# Exploring a nanobody's interface with a Brevundimonas sigma factor

The target was a sigma factor from Brevundimonas.

Target sequence: MIQTFARTVLGFMDGQVSTLQRIRPPVTAMGGEHDRLIEAVALRRDREAFARLFEHFAPRLKAYLMKAGAPAGAAEDFAQDAMLTVWRKAELFDSSKARAATWIFTIAR

Starting nanobody, numbered sequentially along its chain: EVQLVESGGGLVQAGGSLRLSCVASGITISNGVLAWYRQPPGNERDWVATIIGSSTFYADSVKGRFTVSRDNAKNTLYLQMNSLEPEDTATYYCWDVDNDIWGQGTLVTVSS

The predicted pose of the binder on its target:
């Protein structure tokens, strides 16, 4: 029952995510660690790994949605839904196709 | 049968405190991914707090006032709510994210 405002925000965010993907160069310093954390969640349901992903990505998703115009409360709720989706669907992550950040922002869409 | 049962809700004046409990049976909640959500009357369910293993995370609207914790010996999740405001009025639900099980909710009413 958490879908109405989340869908409005997701529709709003689709254009912003695509734009960021076009202009963002690969960041090699930290990208591999987050990929490994998602893989740990997928393979072992590693809760410590998920807590680290949550700590890093939840505020970044919220900030991104707010920069794109979402109210703070809606951005926060959306970020939480996205992170719980990461927990539930981690086995769909394929590091050969996307970096962790790209994948997480795409799921949130 | 697997259940989460919330309790501890009630009527309280603004500035007051309540502690909510969520007792699990049929499953063990130690080191799990667990959350508190709330649904204000006539509104959508909002995130309140999440506990992942030993790490805790809070909505900005409750940060500094609410504390989530877990007592593994009692298989119970808690939400300590301090400095309550009328905007905190809602039915509060606990959610076991690992097992996708929701409790029935407990009503908190904060009067000014």

Every structure and outcome here came from computational prediction, not measurement.

## 1. Position 57

The first replacement was F to I at position 57, in the binder's CDR2 loop, where phenylalanine rested against target F54 and E55. The short version: likely much worse binding. No reliable pose emerged, suggesting that hydrophobicity alone was not enough here.

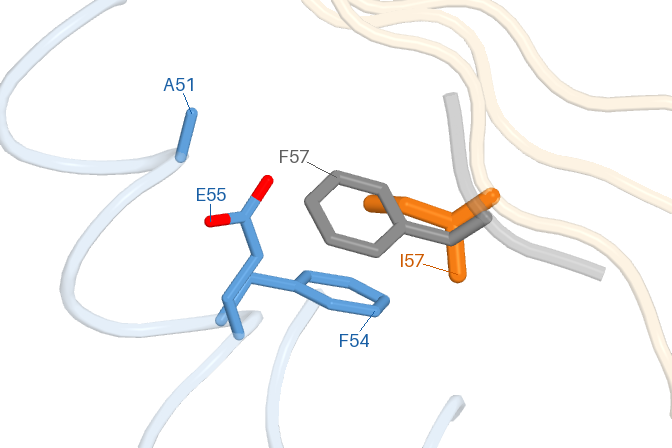
F to I at position 57, with the old side chain gray, the new one orange, and target A51, F54 and E55 blue. In every panel, a dashed line is a polar contact in that particular model; the discussion ignores those that don't recur across predictions.

## 2. Positions 52 and 95

This variant combined I to L at position 52 (CDR2) with W to I at position 95 (CDR3). Binder I52 had touched target R47, F50, A51 and F54, and W95 had touched target L84. The predicted consequence was weakened binding. Despite gains elsewhere, the new side chains lost target F54 and L84, so either replacement could have been responsible.

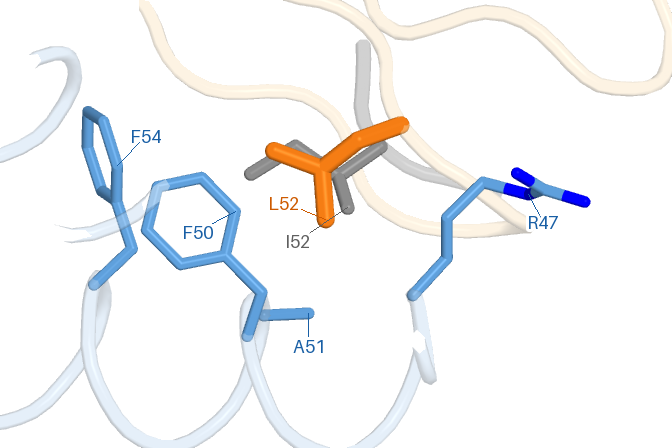
I to L at position 52, beside target R47, F50, A51 and F54.

## 3. Position 52

Next came I to R at position 52, where isoleucine sat on that largely nonpolar target patch. So, against the best design so far, this variant was predicted to bind far more weakly. It could not be placed confidently, perhaps because a long, charged side chain suited the patch poorly.

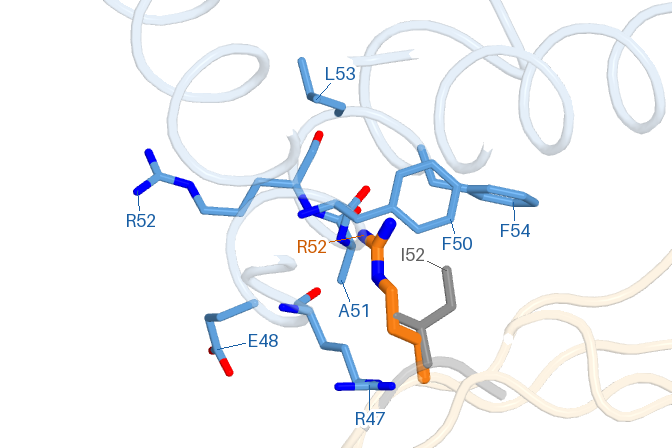
I to R at position 52, overlaid on the earlier pose near target R47, F50, A51 and F54.

## 4. Position 57

F to V at position 57 exchanged the ring lying against target F54 and E55 for a small, branched side chain. The change hurt predicted binding badly. As with isoleucine, there was no convincing pose, hinting that the broad aromatic surface mattered.

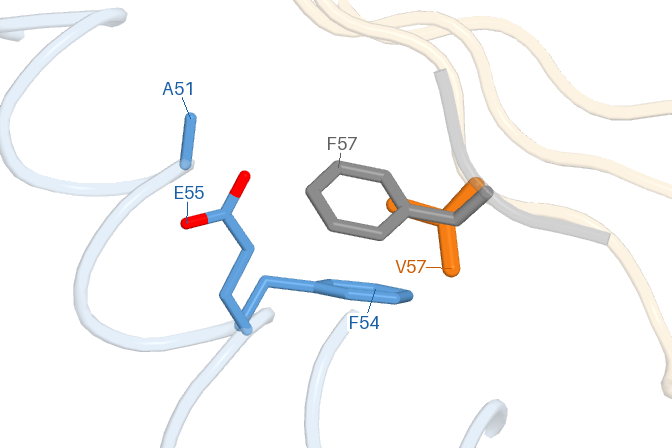
F to V at position 57, beside target A51, F54 and E55.

## 5. Position 98

D to E at position 98 lengthened a CDR3 residue that formed a salt bridge with target R47 and a hydrogen bond with target W87. It left predicted binding essentially unchanged and was not kept. Glutamate lost the hydrogen bond but retained the salt bridge, possibly the more important interaction.

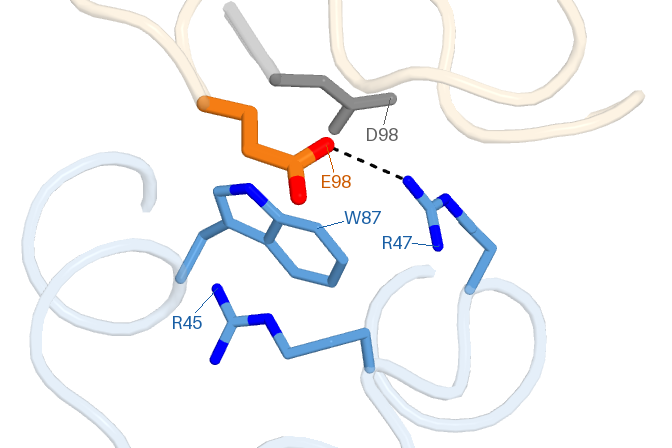
D to E at position 98, beside target R45, R47 and W87.

## 6. Position 97

V to A at position 97 trimmed a CDR3 side chain that leaned on target L84, while its backbone hydrogen-bonded to target R88. Predicted affinity increased, making this the best design so far. Alanine kept the backbone bond and gave up the packing, so the contacts did not explain the gain.

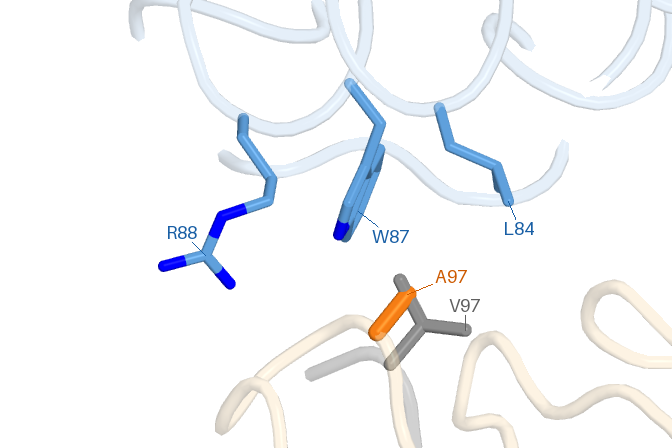
V to A at position 97, beside target L84, W87 and R88.

## 7. Positions 95 and 100

W to Y at position 95 came with D to N at position 100, both in CDR3. The old residues lay against target L84 and R88, respectively. In short, binding was predicted to improve, and both replacements were carried forward.

Binder Y95 still touched target L84 and added a hydrogen bond to target R88, while N100 had no stable contact and A97 lost its backbone bond. Tyrosine's hydroxyl may have suited this boundary between nonpolar and charged surface, but neither replacement was tested alone.

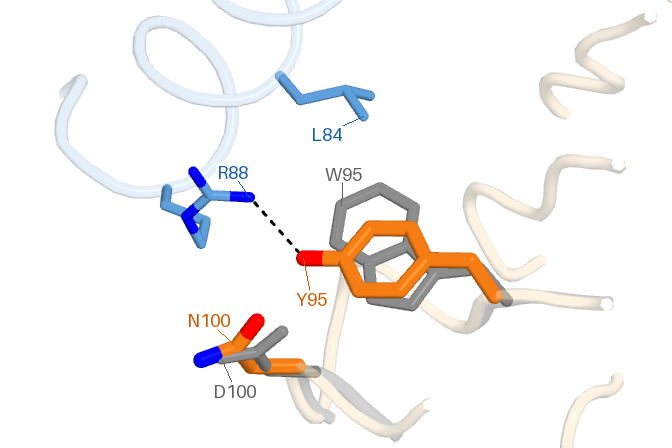
W to Y at position 95 and D to N at position 100, beside target L84 and R88.

## 8. Position 59

A to K at position 59 put a positive charge in CDR2, where alanine only grazed target E76. The consequence was weaker predicted binding. Yet lysine packed against target E76 and formed salt bridges with it and D77. Such bridges may not repay the cost of shedding water and immobilizing a flexible side chain.

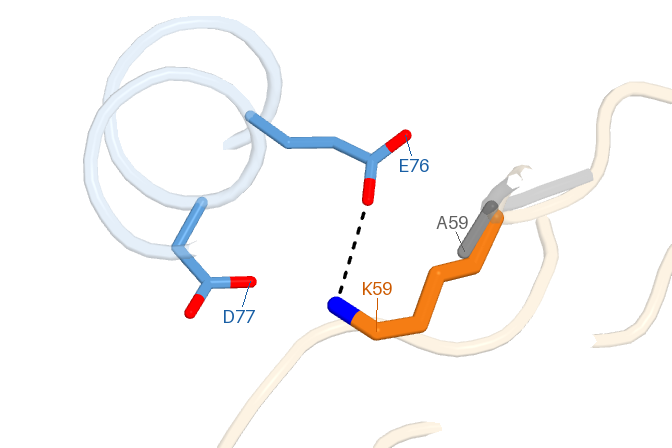
A to K at position 59, beside target E76 and D77.

## 9. Position 57

F to K at position 57 removed the ring that now contacted target A51, F54 and E55. Compared with the best design so far, the variant was expected to bind much more weakly. No dependable pose appeared. Lysine might have paired with target E55, but like isoleucine and valine, it apparently could not stand in for the ring.

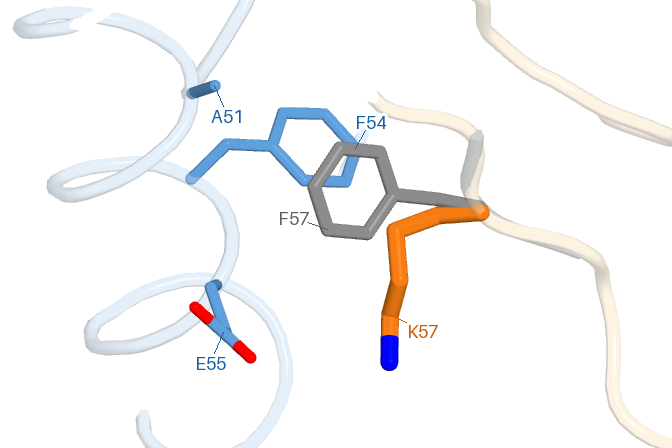
F to K at position 57, overlaid on the earlier pose near target A51, F54 and E55.

## 10. Position 59

A to W at position 59 added bulk where alanine brushed target E76. This change hurt modelled binding. Tryptophan made scarcely any contact, and neighboring binder D60 lost its salt bridge to target K62 and its backbone hydrogen bond to target E76. Together with the lysine result, this suggested a preference for a small residue.

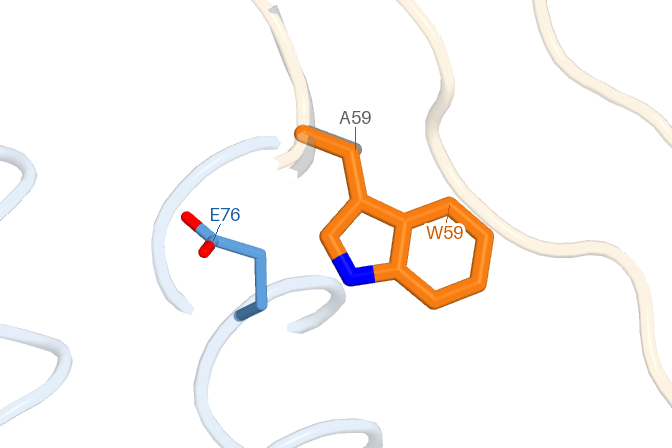
A to W at position 59 near target E76, with the old binder overlaid on the new pose.

## 11. Positions 32 and 95

G to Q at position 32 (CDR1) accompanied Y to R at position 95. Glycine had skimmed target R47, and tyrosine had engaged target L84 and R88. The pair left computed binding about the same and was not adopted.

Binder Q32 found no steady partner. R95 kept the packing on target L84 and formed a salt bridge with target D81, but sat near the target's positive R88. Attraction and repulsion may have cancelled, though glutamine's share remained unknown.

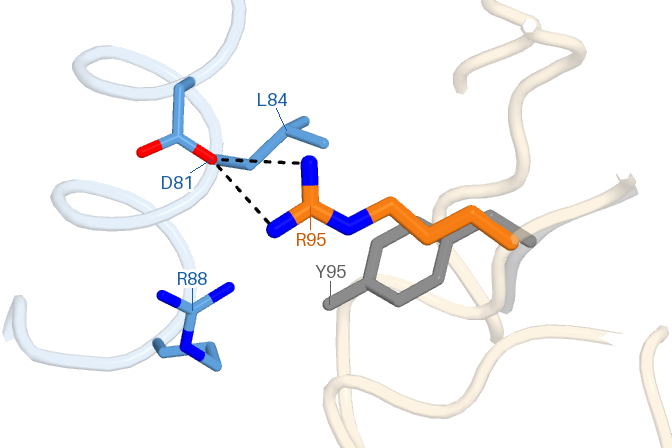
Y to R at position 95, beside target D81, L84 and R88.

## 12. Positions 32 and 52

This variant joined G to I at position 32 with I to L at position 52. Glycine had just reached target R47, while I52 covered target R47, F50, A51 and F54. Predicted affinity fell sharply. Binder I32 made no lasting contact, and L52 held only target F50 and A51. Leucine had now missed target F54 twice, suggesting a shape mismatch, although it was never tried alone.

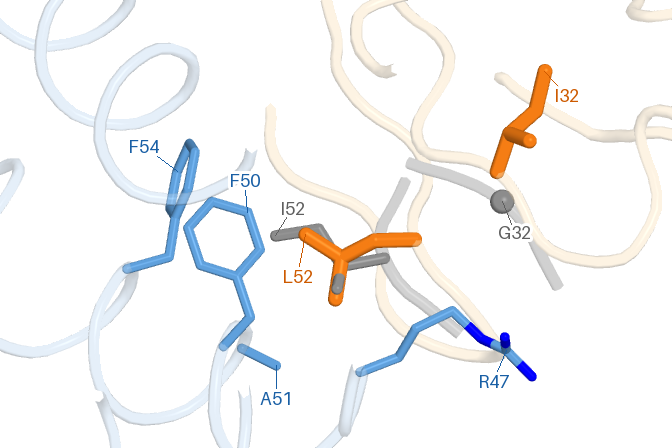
G to I at position 32 and I to L at position 52, beside target R47, F50, A51 and F54.

## 13. Positions 95 and 97

Y to W at position 95 was paired with A to T at position 97. Tyrosine had contacted target L84 and R88, while alanine lightly touched both and target W87. The short version: likely worse binding.

Binder W95 kept the packing but lost the hydrogen bond to target R88. T97 rested on target L84 and R88 and bonded to the latter through its backbone. Losing tyrosine's bond may have outweighed those gains, or threonine may have fitted poorly.

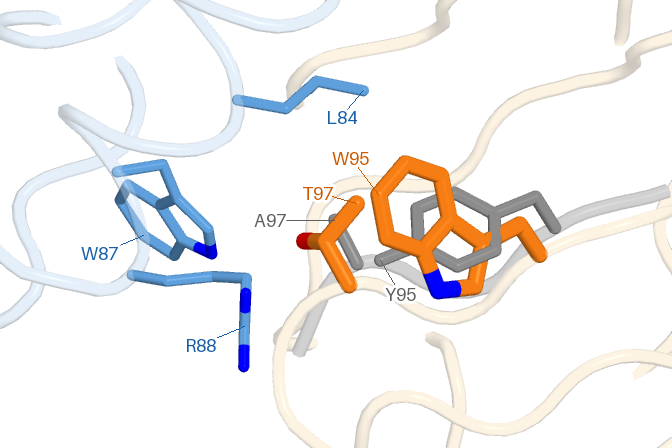
Y to W at position 95 and A to T at position 97, beside target L84, W87 and R88.

## 14. Position 97

A to V at position 97 restored the starting residue where alanine made glancing contact with target L84, W87 and R88. The predicted consequence was stronger binding, and this became the best design so far. Valine settled against target L84, and binder Y37 gained a hydrogen bond to target Q80. The opposite replacement had helped earlier, so the preference here apparently depended on positions 95 and 100.

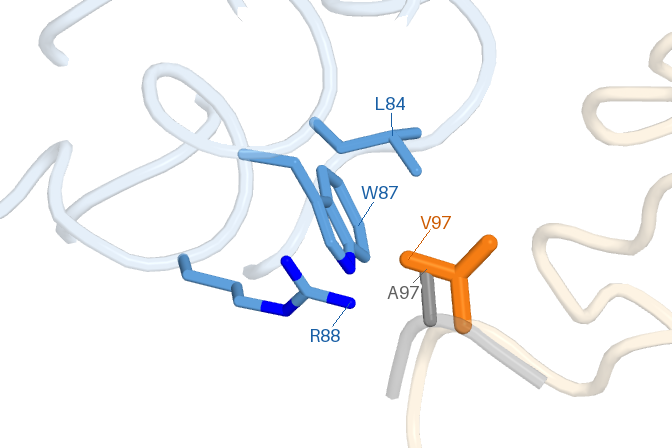
A to V at position 97, beside target L84, W87 and R88.

## 15. Position 100

N to P at position 100 altered a residue that hardly reached target R88. This variant and the best design so far were predicted to bind about equally, so asparagine stayed. Proline's contact was just as faint, consistent with a tolerant spot at the interface's edge.

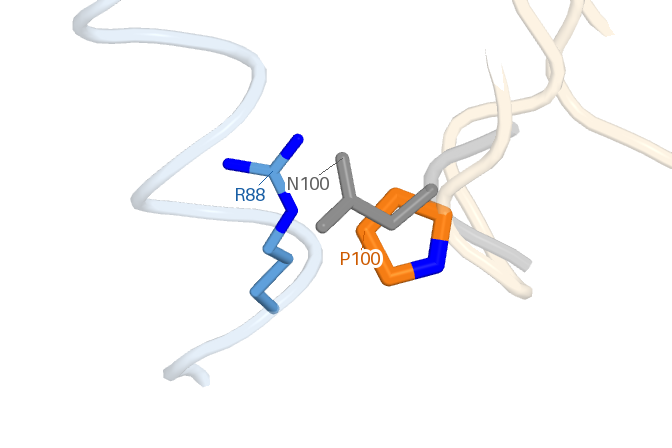
N to P at position 100, beside target R88.

## 16. Position 52

I to A at position 52 shortened the side chain spanning target R47, F50, A51 and F54. The change hurt predicted binding. Alanine reached only target F50, and new hydrogen bonds from binder S54 to target E48 seemingly could not offset the lost packing.

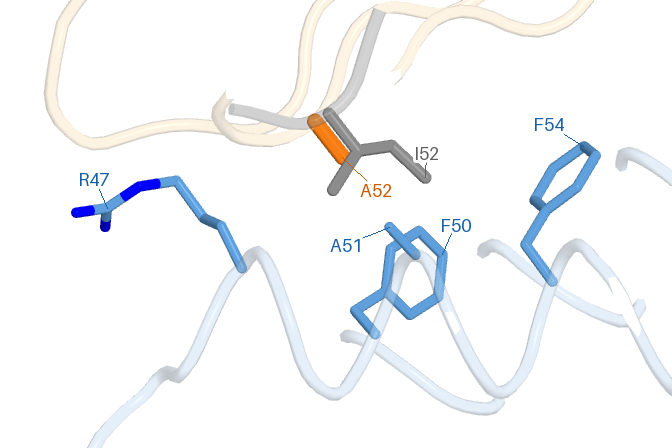
I to A at position 52, beside target R47, F50, A51 and F54.

## What this target wants from a binder

The best design overall was variant 14, predicted to bind far better than the start. With valine restored, it differed only by W to Y at position 95 and D to N at position 100.

Final sequence: EVQLVESGGGLVQAGGSLRLSCVASGITISNGVLAWYRQPPGNERDWVATIIGSSTFYADSVKGRFTVSRDNAKNTLYLQMNSLEPEDTATYYCYDVDNNIWGQGTLVTVSS

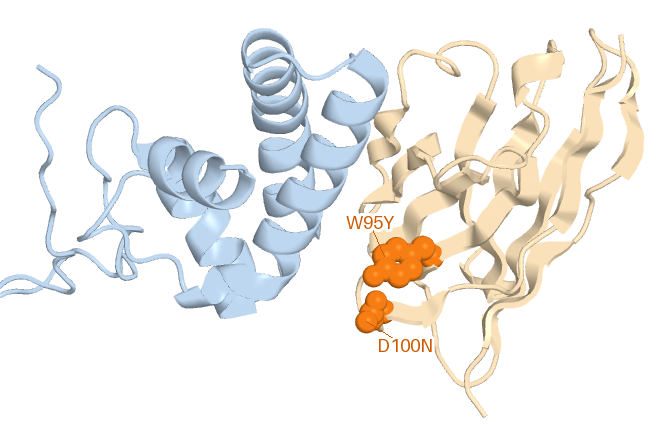
The final complex, with the target pale blue, the binder pale orange, and side chains that differ from the start as orange spheres.

The predictions favored a hydrophobic anchor on the target's helical patch around F50, A51 and F54, with isoleucine at binder position 52 and an aromatic phenylalanine at 57. In CDR3, they favored Y95 hydrogen-bonding to target R88, together with a neutral residue at 100 and, in that setting, V97 against target L84. Either acidic residue at 98 could pair with target R47.

Binder V33, Y37, W47, T50 and D60 supplied further contacts but were never varied. The predictions argued against smaller or positively charged residues at 52 and 57, and against large ones at 59, even when they added salt bridges.